Designing a Small Helical Binder for a dTTP/UTP Pyrophosphatase

The target was a dTTP/UTP pyrophosphatase from Gammaproteobacteria, an enzyme that hydrolyzes nucleoside triphosphates. Its binding site combined helix surfaces, an exposed strand and several loops. All structures and binding outcomes described here were computed, and none was measured.

Target sequence: MTNALVLASASPRRLELLTQIGINAIVQPADIDESPRSGESGKALVKRLARSKCESVESEMPVLAADTVVVRGSRVYGKPMNQAHGVDMLLSLSRAEHTVITSVCVKSEEHIHVSTVESNVTFTHIDEHTANRYWNTGEPLGKAGSYAIQGLGAVFVERLKGSYSNVVGLPLFETAQLLSKVGLDCFAEKSCE

Starting binder, 63 residues: DERERVRRYMRRYLRRVARIIRRQGLDAWEIAAEAVREDFPEGYGEEFRELREEVAREFARGQ

Predicted starting complex, target first:
């Protein structure tokens, strides 16, 4: 086994996580409509998007795709569109618990497998001044919920209940299980690439 | 200023992708770099192209 797959995502965080478990990811962007559907829950959205991204990429190698959202109550937090939106997200998550949901899809030529993982994150108080300073670092760009637990955003996190890698963007425990179903072994020797 | 801070972040982001996939070669880098373009706000397109070329040159020199 070469431990290679096609990643239908450009996320550096997902690339790093896959490298961490010995997977050589070849990026091939998915070109799909990522718009939410009317009345669609955050969980339903990420399940659909992860699968759609995965199905949209054709390869003889296994294909992996994932999608992540942040939810609190009925509000679904995607990637911030601009500073005002990103700051608003942070303020609405202040002093509260939210859920990070990632769905992972792995397919081979014959089979498709999906796993959806939830983790709970509790934020400390975040005031508007702090939220704006955080936005100005650039870190919130491209991040569901306007923060990254792997970076400076960690200073907002009082408690995590669940999977750290899920909150980063790819649940490694569940991902490894899906990869085994398509013949990739994270403990295999790296020999002939 | 804010524009300069975003530029520094873009550079780090592109370099991080480059480090992850360095063994896959320049063509793979270019595909990955183009794919992350959507993670950045509109209005930084020229900076993104400039920084992409900068990191591509660094990548090529590593060979």
């Amino acid at each position: 086994m070469t431990n290679a797959l096609v990643l239908a995502s450009a996320s550096p965080r997902r690339l790093e996580l896959l490298t961490q478990i010995g997977i050589n990811a070849i990026v091939q962007p998915a070109d799909i409509d990522e718009s939410p559907r009317s009345g669609e829950s955050g969980k339903a959205l990420v399940k659909r998007l992860a699968r759609s991204k995965c199905e949209s990429v054709e390869s003889e190698m296994p294909v992996l795709a994932a999608d992540t959202v942040v939810v609190r109550g009925s509000r679904v937090y995607g990637k911030p569109m601009n500073q005002a939106h990103g700051v608003d997200m942070l303020l609405s998550l202040s002093r509260a618990e939210h859920t990070v949901i990632t769905s992972v899809c792995v397919k081979s030529e014959e089979h498709i497998h999906v796993s959806t993982v939830e983790s709970n994150v509790t934020f400390t108080h975040i005031d508007e001044h702090t939220a704006n300073r955080y936005w100005n670092t650039g870190e919130p760009l491209g991040k569901a919920g306007s923060y990254a637990i792997q970076g400076l955003g960690a200073v907002f996190v009082e408690r995590l209940k669940g999977s750290y890698s899920n909150v980063v963007g790819l649940p490694l425990f569940e991902t490894a299980q899906l990869l085994s179903k398509v013949g990739l072994d994270c403990f295999a020797e790296k020999s002939c690439e | 200023d804010e524009r300069e801070r975003v530029r520094r972040y873009m550079r780090r982001y592109l370099r991080r992708v480059a480090r992850i996939i360095r063994r896959q070669g320049l063509d793979a880098w270019e595909i990955a770099a183009e794919a992350v373009r959507e993670d950045f706000p509109e209005g930084y397109g020229e900076e993104f192209r400039e920084l992409r070329e900068e990191v591509a040159r660094e990548f090529a020199r590593g060979q």

Along the binder's first helix, R5 and Y9 hydrogen bonded to target N136 and K143, Y13 and V17 rested on target P12, and R16, I20 and Q24 continued the interface. The second helix lay against target A10, V27, P29 and K79, and the following loop covered target L141. Each variant was compared with the parent, the best design up to that point. Residues belong to the binder unless labeled as the target's.

Variant Q24H had lower predicted affinity than the parent. Q24, in the first helix, had hydrogen bonded to the backbone of target A25 and leaned on target I26. With histidine, no reliable pose emerged. The shorter, stiffer side chain probably could not reach the strand as glutamine did.

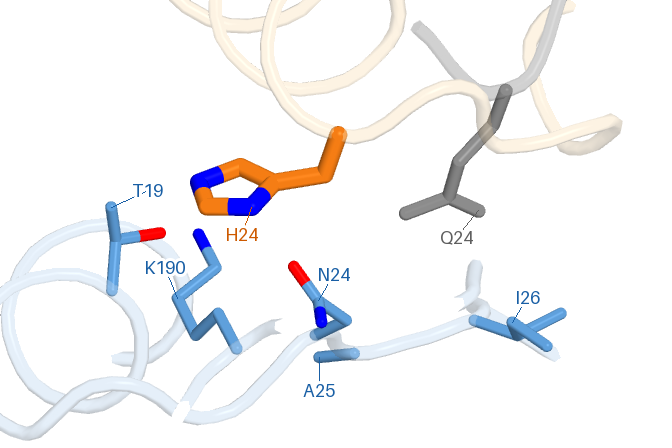
Q24H overlaid on the parent's pose near target A25 and I26, with the old side chain gray, the new one orange and target residues blue. In every panel, a dashed line is a polar contact in that particular model; the description keeps to bonds found in a majority of the models.

The binder bearing Y9Q/Y13W/D39W was predicted to underperform the parent. Y9 had lain across target G138 and E139, Y13 had covered target P12, and D39 in the second helix had formed a salt bridge with target K79. The variant could not be placed confidently. Losing the charge pair or altering either tyrosine could have been responsible.

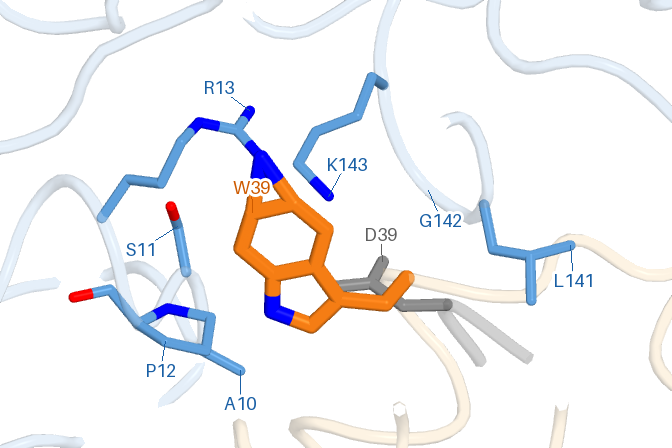
D39W near target P12, R13, G142 and K143.

When I21E/A35G was assessed, modeled binding weakened. I21 had only grazed target L15 and A25, while A35 had fitted against target A10 and P29. The variant's pose was uncertain. Glutamate brought charge to nonpolar surroundings and glycine tends to loosen helices, so either may have hurt.

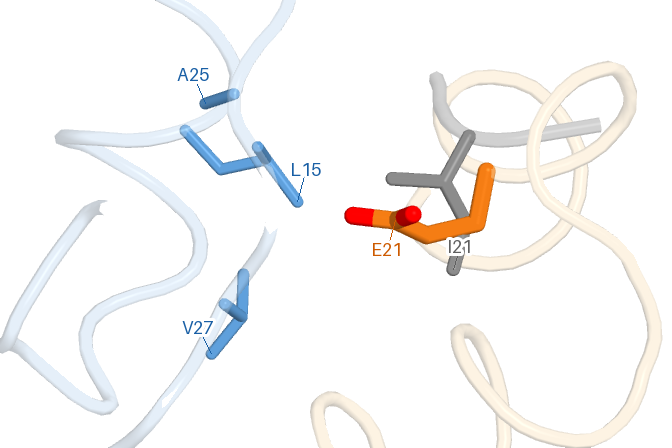
I21E near target L15, A25 and V27.

For variant Q24S, predicted affinity fell below the parent's, and no dependable pose was found. Serine can hydrogen bond but is much shorter than glutamine. As with histidine, the result suggested that reaching the backbone of target A25 required more than polarity.

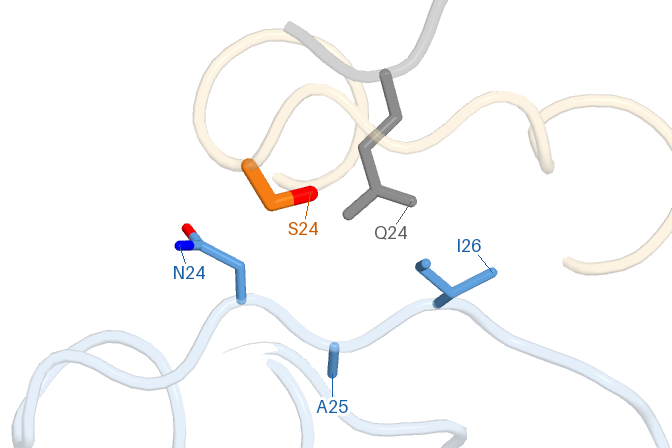
Q24S overlaid on the parent's pose near target N24, A25 and I26.

The binder bearing R16K/A35W/D39Y fared worse than the parent in prediction and lacked a clear pose. Lysine retained the charge with which R16 had paired with target E16, but tyrosine removed the charge facing target K79. Tryptophan may also have crowded the spot where A35 met target A10 and P29.

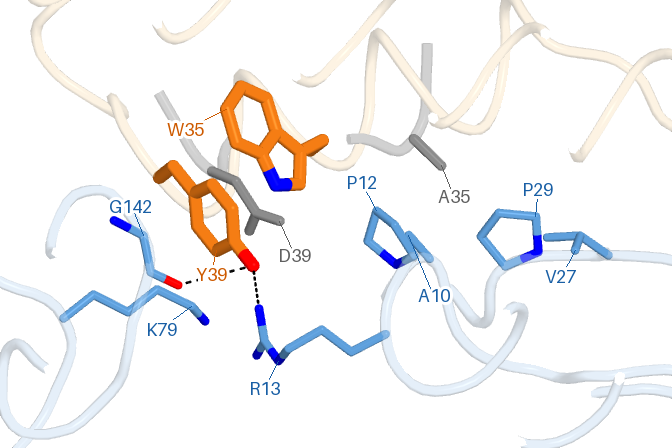
D39Y and A35W near target A10, V27, P29 and K79.

Assessment of R16N/R23E/V36W predicted weaker binding, with the complex left poorly defined. Asparagine could not replace the salt bridge to target E16, and tryptophan was far larger than the valine that had touched target A10. R23 had made no lasting contact. The separate effects were unresolved.

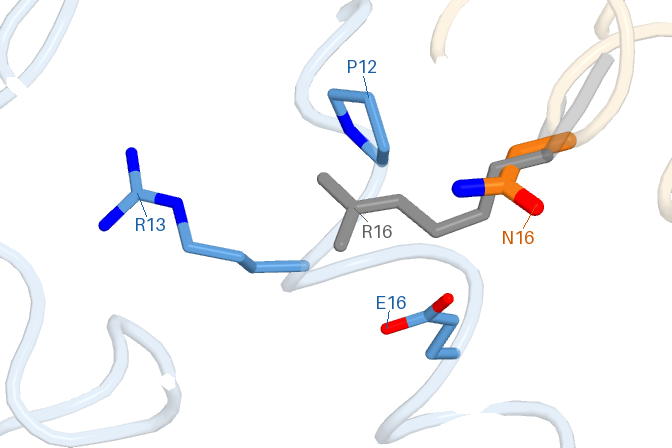
R16N overlaid on the parent's pose near target P12, R13 and E16.

Variant I20R/R23E/A35L also had lower computed affinity and no trustworthy pose. I20 had nestled against target L15 and E16. Arginine might have paired with that glutamate, but it placed charge beside the leucine, while A35L added bulk against target A10 and P29. Either could explain the loss.

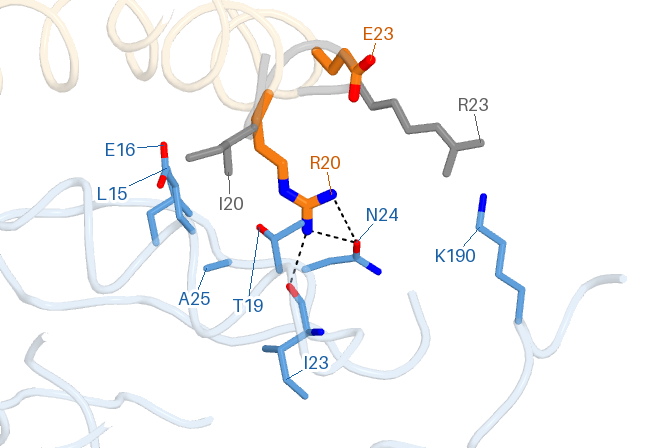
I20R and R23E near target L15, E16 and T19.

The binder bearing I20Y was expected to bind less well than the parent and could not be positioned reliably. Since this change stood alone, it suggested that the space beside target L15 and E16 suited a compact aliphatic group better than an aromatic ring.

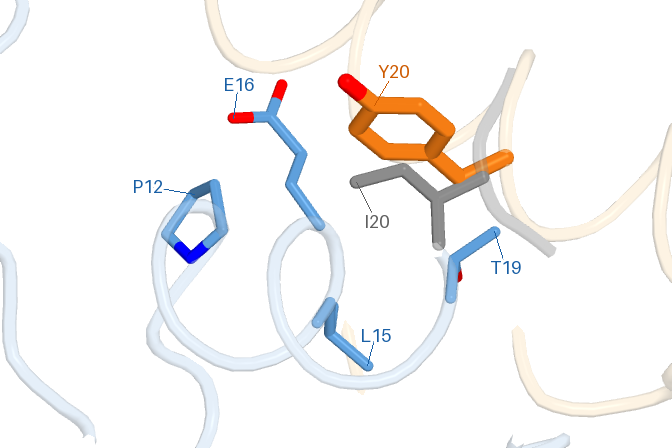
I20Y overlaid on the parent's pose near target P12, L15, E16 and T19.

With I20Q/R23P/Q24R, predicted binding was again poorer and the pose uncertain. The changes made the contact with target L15 polar, replaced the glutamine bonded to target A25, and put proline into the first helix. Each was a plausible liability.

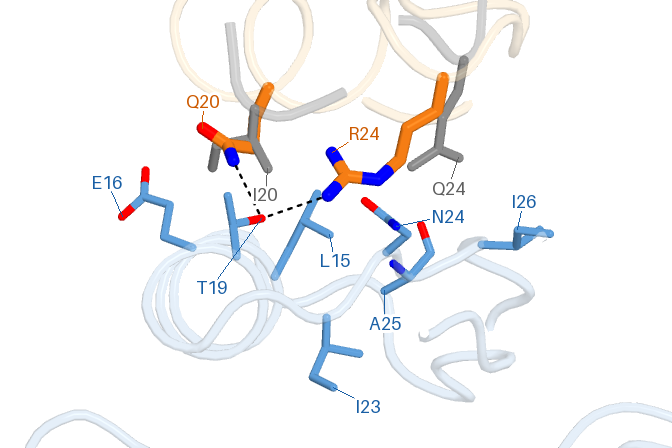
I20Q and Q24R near target L15, E16, A25 and I26.

Variant Y9K was lower than the parent in predicted affinity and gave no convincing pose. Tyrosine had offered a flat ring to target G138 and E139 and a hydrogen bond to target K143. Lysine lacked the ring and may have been repelled by target K143, despite the nearby glutamate.

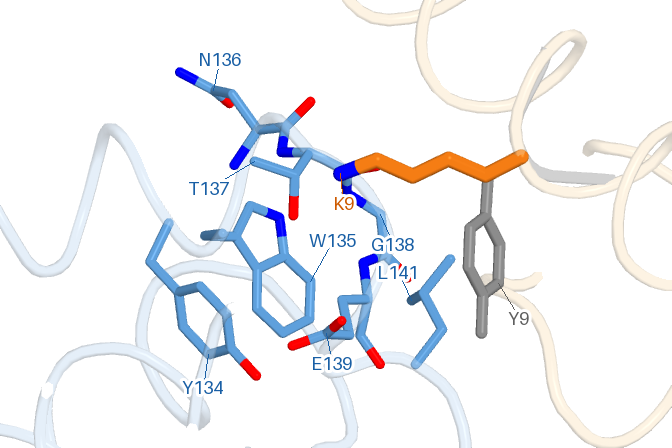
Y9K overlaid on the parent's pose near target G138, E139 and L141.

The binder bearing E2Q/I20L was predicted to outperform the parent and replaced it. E2 had scarcely reached target N136, whereas Q2 lay against it and formed a hydrogen bond, an amide being able both to donate and to accept. L20 kept the contacts with target L15 and E16 and added target P12. Elsewhere, Q24 gained a bond to the backbone of target V27, while A32 slipped off that residue. Neither change could be credited alone.

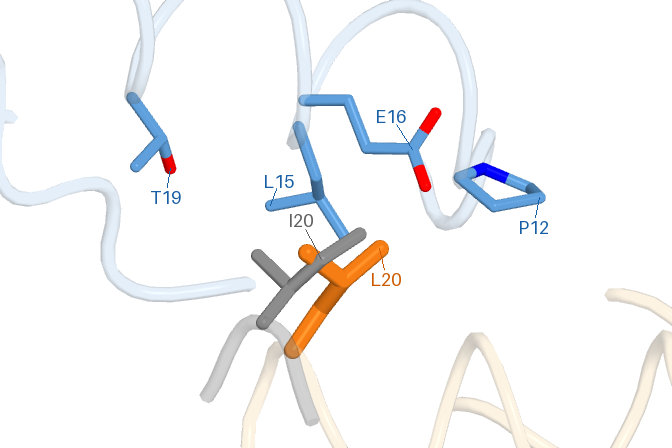
I20L near target P12, L15, E16 and T19.

When R16L was assessed on this new parent, predicted binding declined and the pose became unreliable. Arginine had rested on target P12 and E16 and formed a salt bridge with the latter. Leucine could supply only nonpolar contact, which suggested that the charge pair mattered.

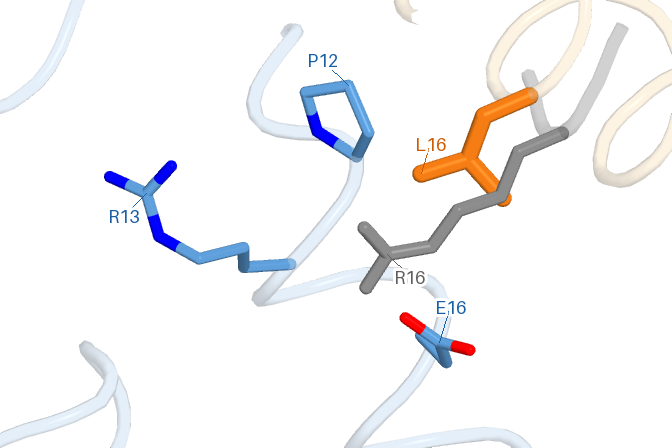
R16L near target P12, R13 and E16.

Variant V6I/A32L/F40I had higher predicted affinity and became the parent. V6 and A32 had hardly touched the target, but I6 settled against target N136 and L32 against target A10 and V27. The larger side chains plausibly filled gaps, although their contributions were not separated. In the loop, I40 did not maintain phenylalanine's contact with target L141. R5 and P41 gained contacts with target T137 and W135, respectively, while R16 and L20 left target P12 and A35 left target P29.

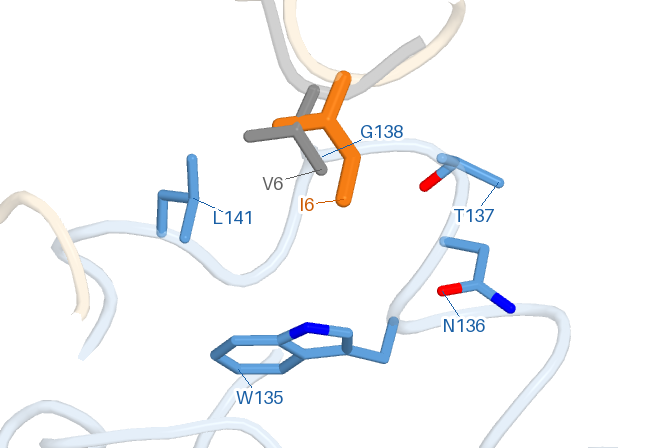
V6I near target W135, N136, G138 and L141.

The binder bearing G43E outperformed the parent in prediction and was carried forward. The loop glycine had made no stable contact, and glutamate only brushed target N82 and Q83, too little to explain the gain. However, I40 now met target L141, P41 reached target M81, and I6 touched target G138. Replacing a flexible glycine may have steadied the loop.

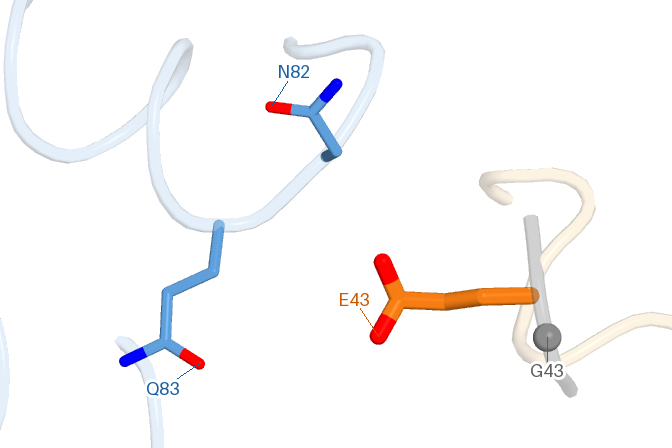
G43E near target N82 and Q83.

Assessment of Y13E predicted much weaker binding. In this parent, Y13 only skimmed target P12 and R13, and glutamate formed no lasting contact, even with that arginine nearby. The binder shifted, and R5, I6 and M10 lost their hold on target T137, G138 and L141, though some new contacts formed elsewhere. The ring may have supported the binder's position in a way its light contacts did not reveal.

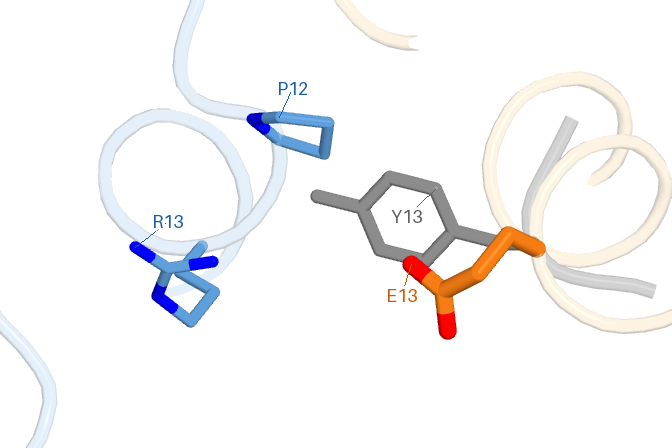
Y13E near target P12 and R13.

Variant Q2M/I6V/P41L fell far below the parent in predicted affinity and had no credible pose. Q2 and I6 had both pressed on target N136, and P41 had sat among target M81, N82, W135 and L141. Losing the amide, shortening residue 6 or exchanging the compact, rigid proline could each have disrupted this end of the interface.

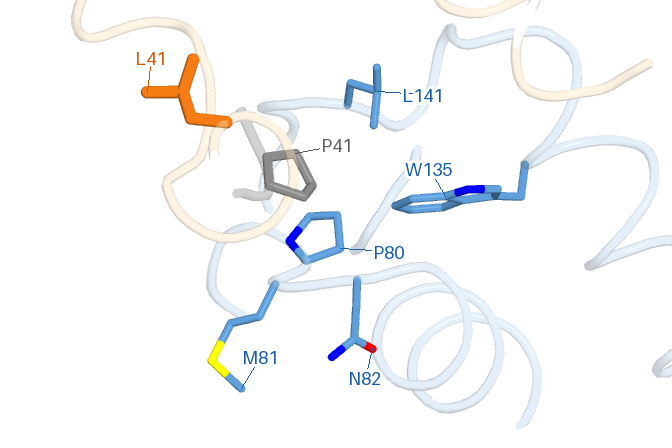
P41L overlaid on the parent's pose near target M81, N82, W135 and L141.

The binder bearing I40A was predicted to underperform the parent by a wide margin. Alanine lost isoleucine's contact with target L141. R5 and I6 also left target T137 and G138, and Q24 lost its bond to target V27. New contacts from Q2 to target Q83 and from D39 to target G142 did not compensate. Position 40 appeared to need nonpolar bulk.

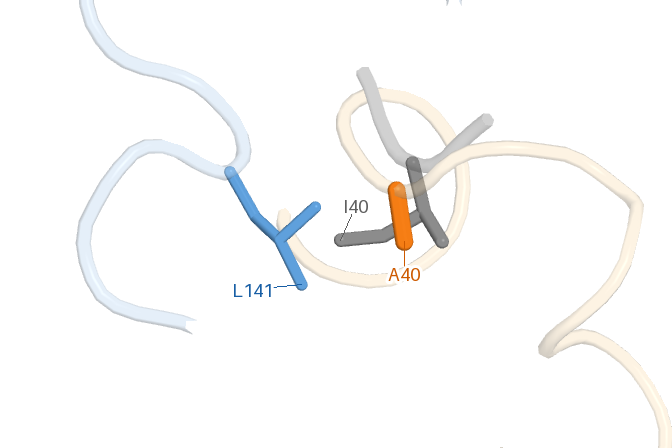
I40A near target L141.

The best design therefore carried E2Q/V6I/I20L/A32L/F40I/G43E. Its predicted binding was far better than that of the starting binder, and its interface was modeled with confidence.

Final binder: DQRERIRRYMRRYLRRVARLIRRQGLDAWEILAEAVREDIPEEYGEEFRELREEVAREFARGQ

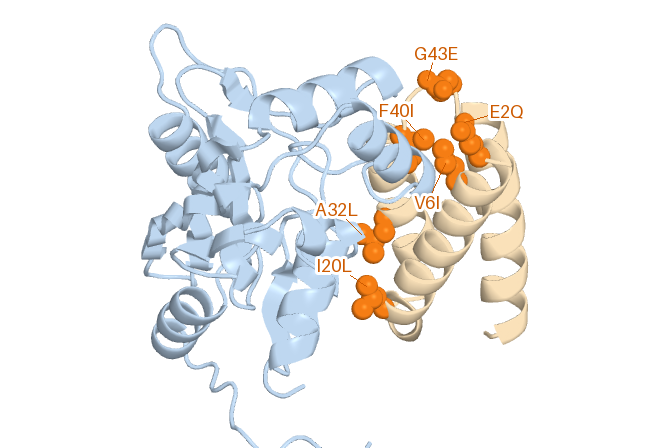
The final complex, with the target pale blue, the binder pale orange and side chains that differ from the start as orange spheres.

For this target, the predictions favored nonpolar packing held in register by well-placed polar groups. Single changes supported glutamine at 24 for the backbone of target A25 and V27, arginine at 16 for target E16, tyrosine at 9 for target G138, E139 and K143, and a sizable hydrophobic residue at 40 for target L141. They also favored keeping Y13 and choosing glutamate over glycine at 43. Combined changes pointed, less certainly, to Q2 and I6 against target N136, leucine at 20 and 32, a small residue at 35, aspartate at 39 for target K79, and proline at 41 beside target W135. The predictions argued against shorter polar residues at 24, a ring at 20, loss of the charge at 16, lysine at 9, glutamate at 13 and truncation at 40.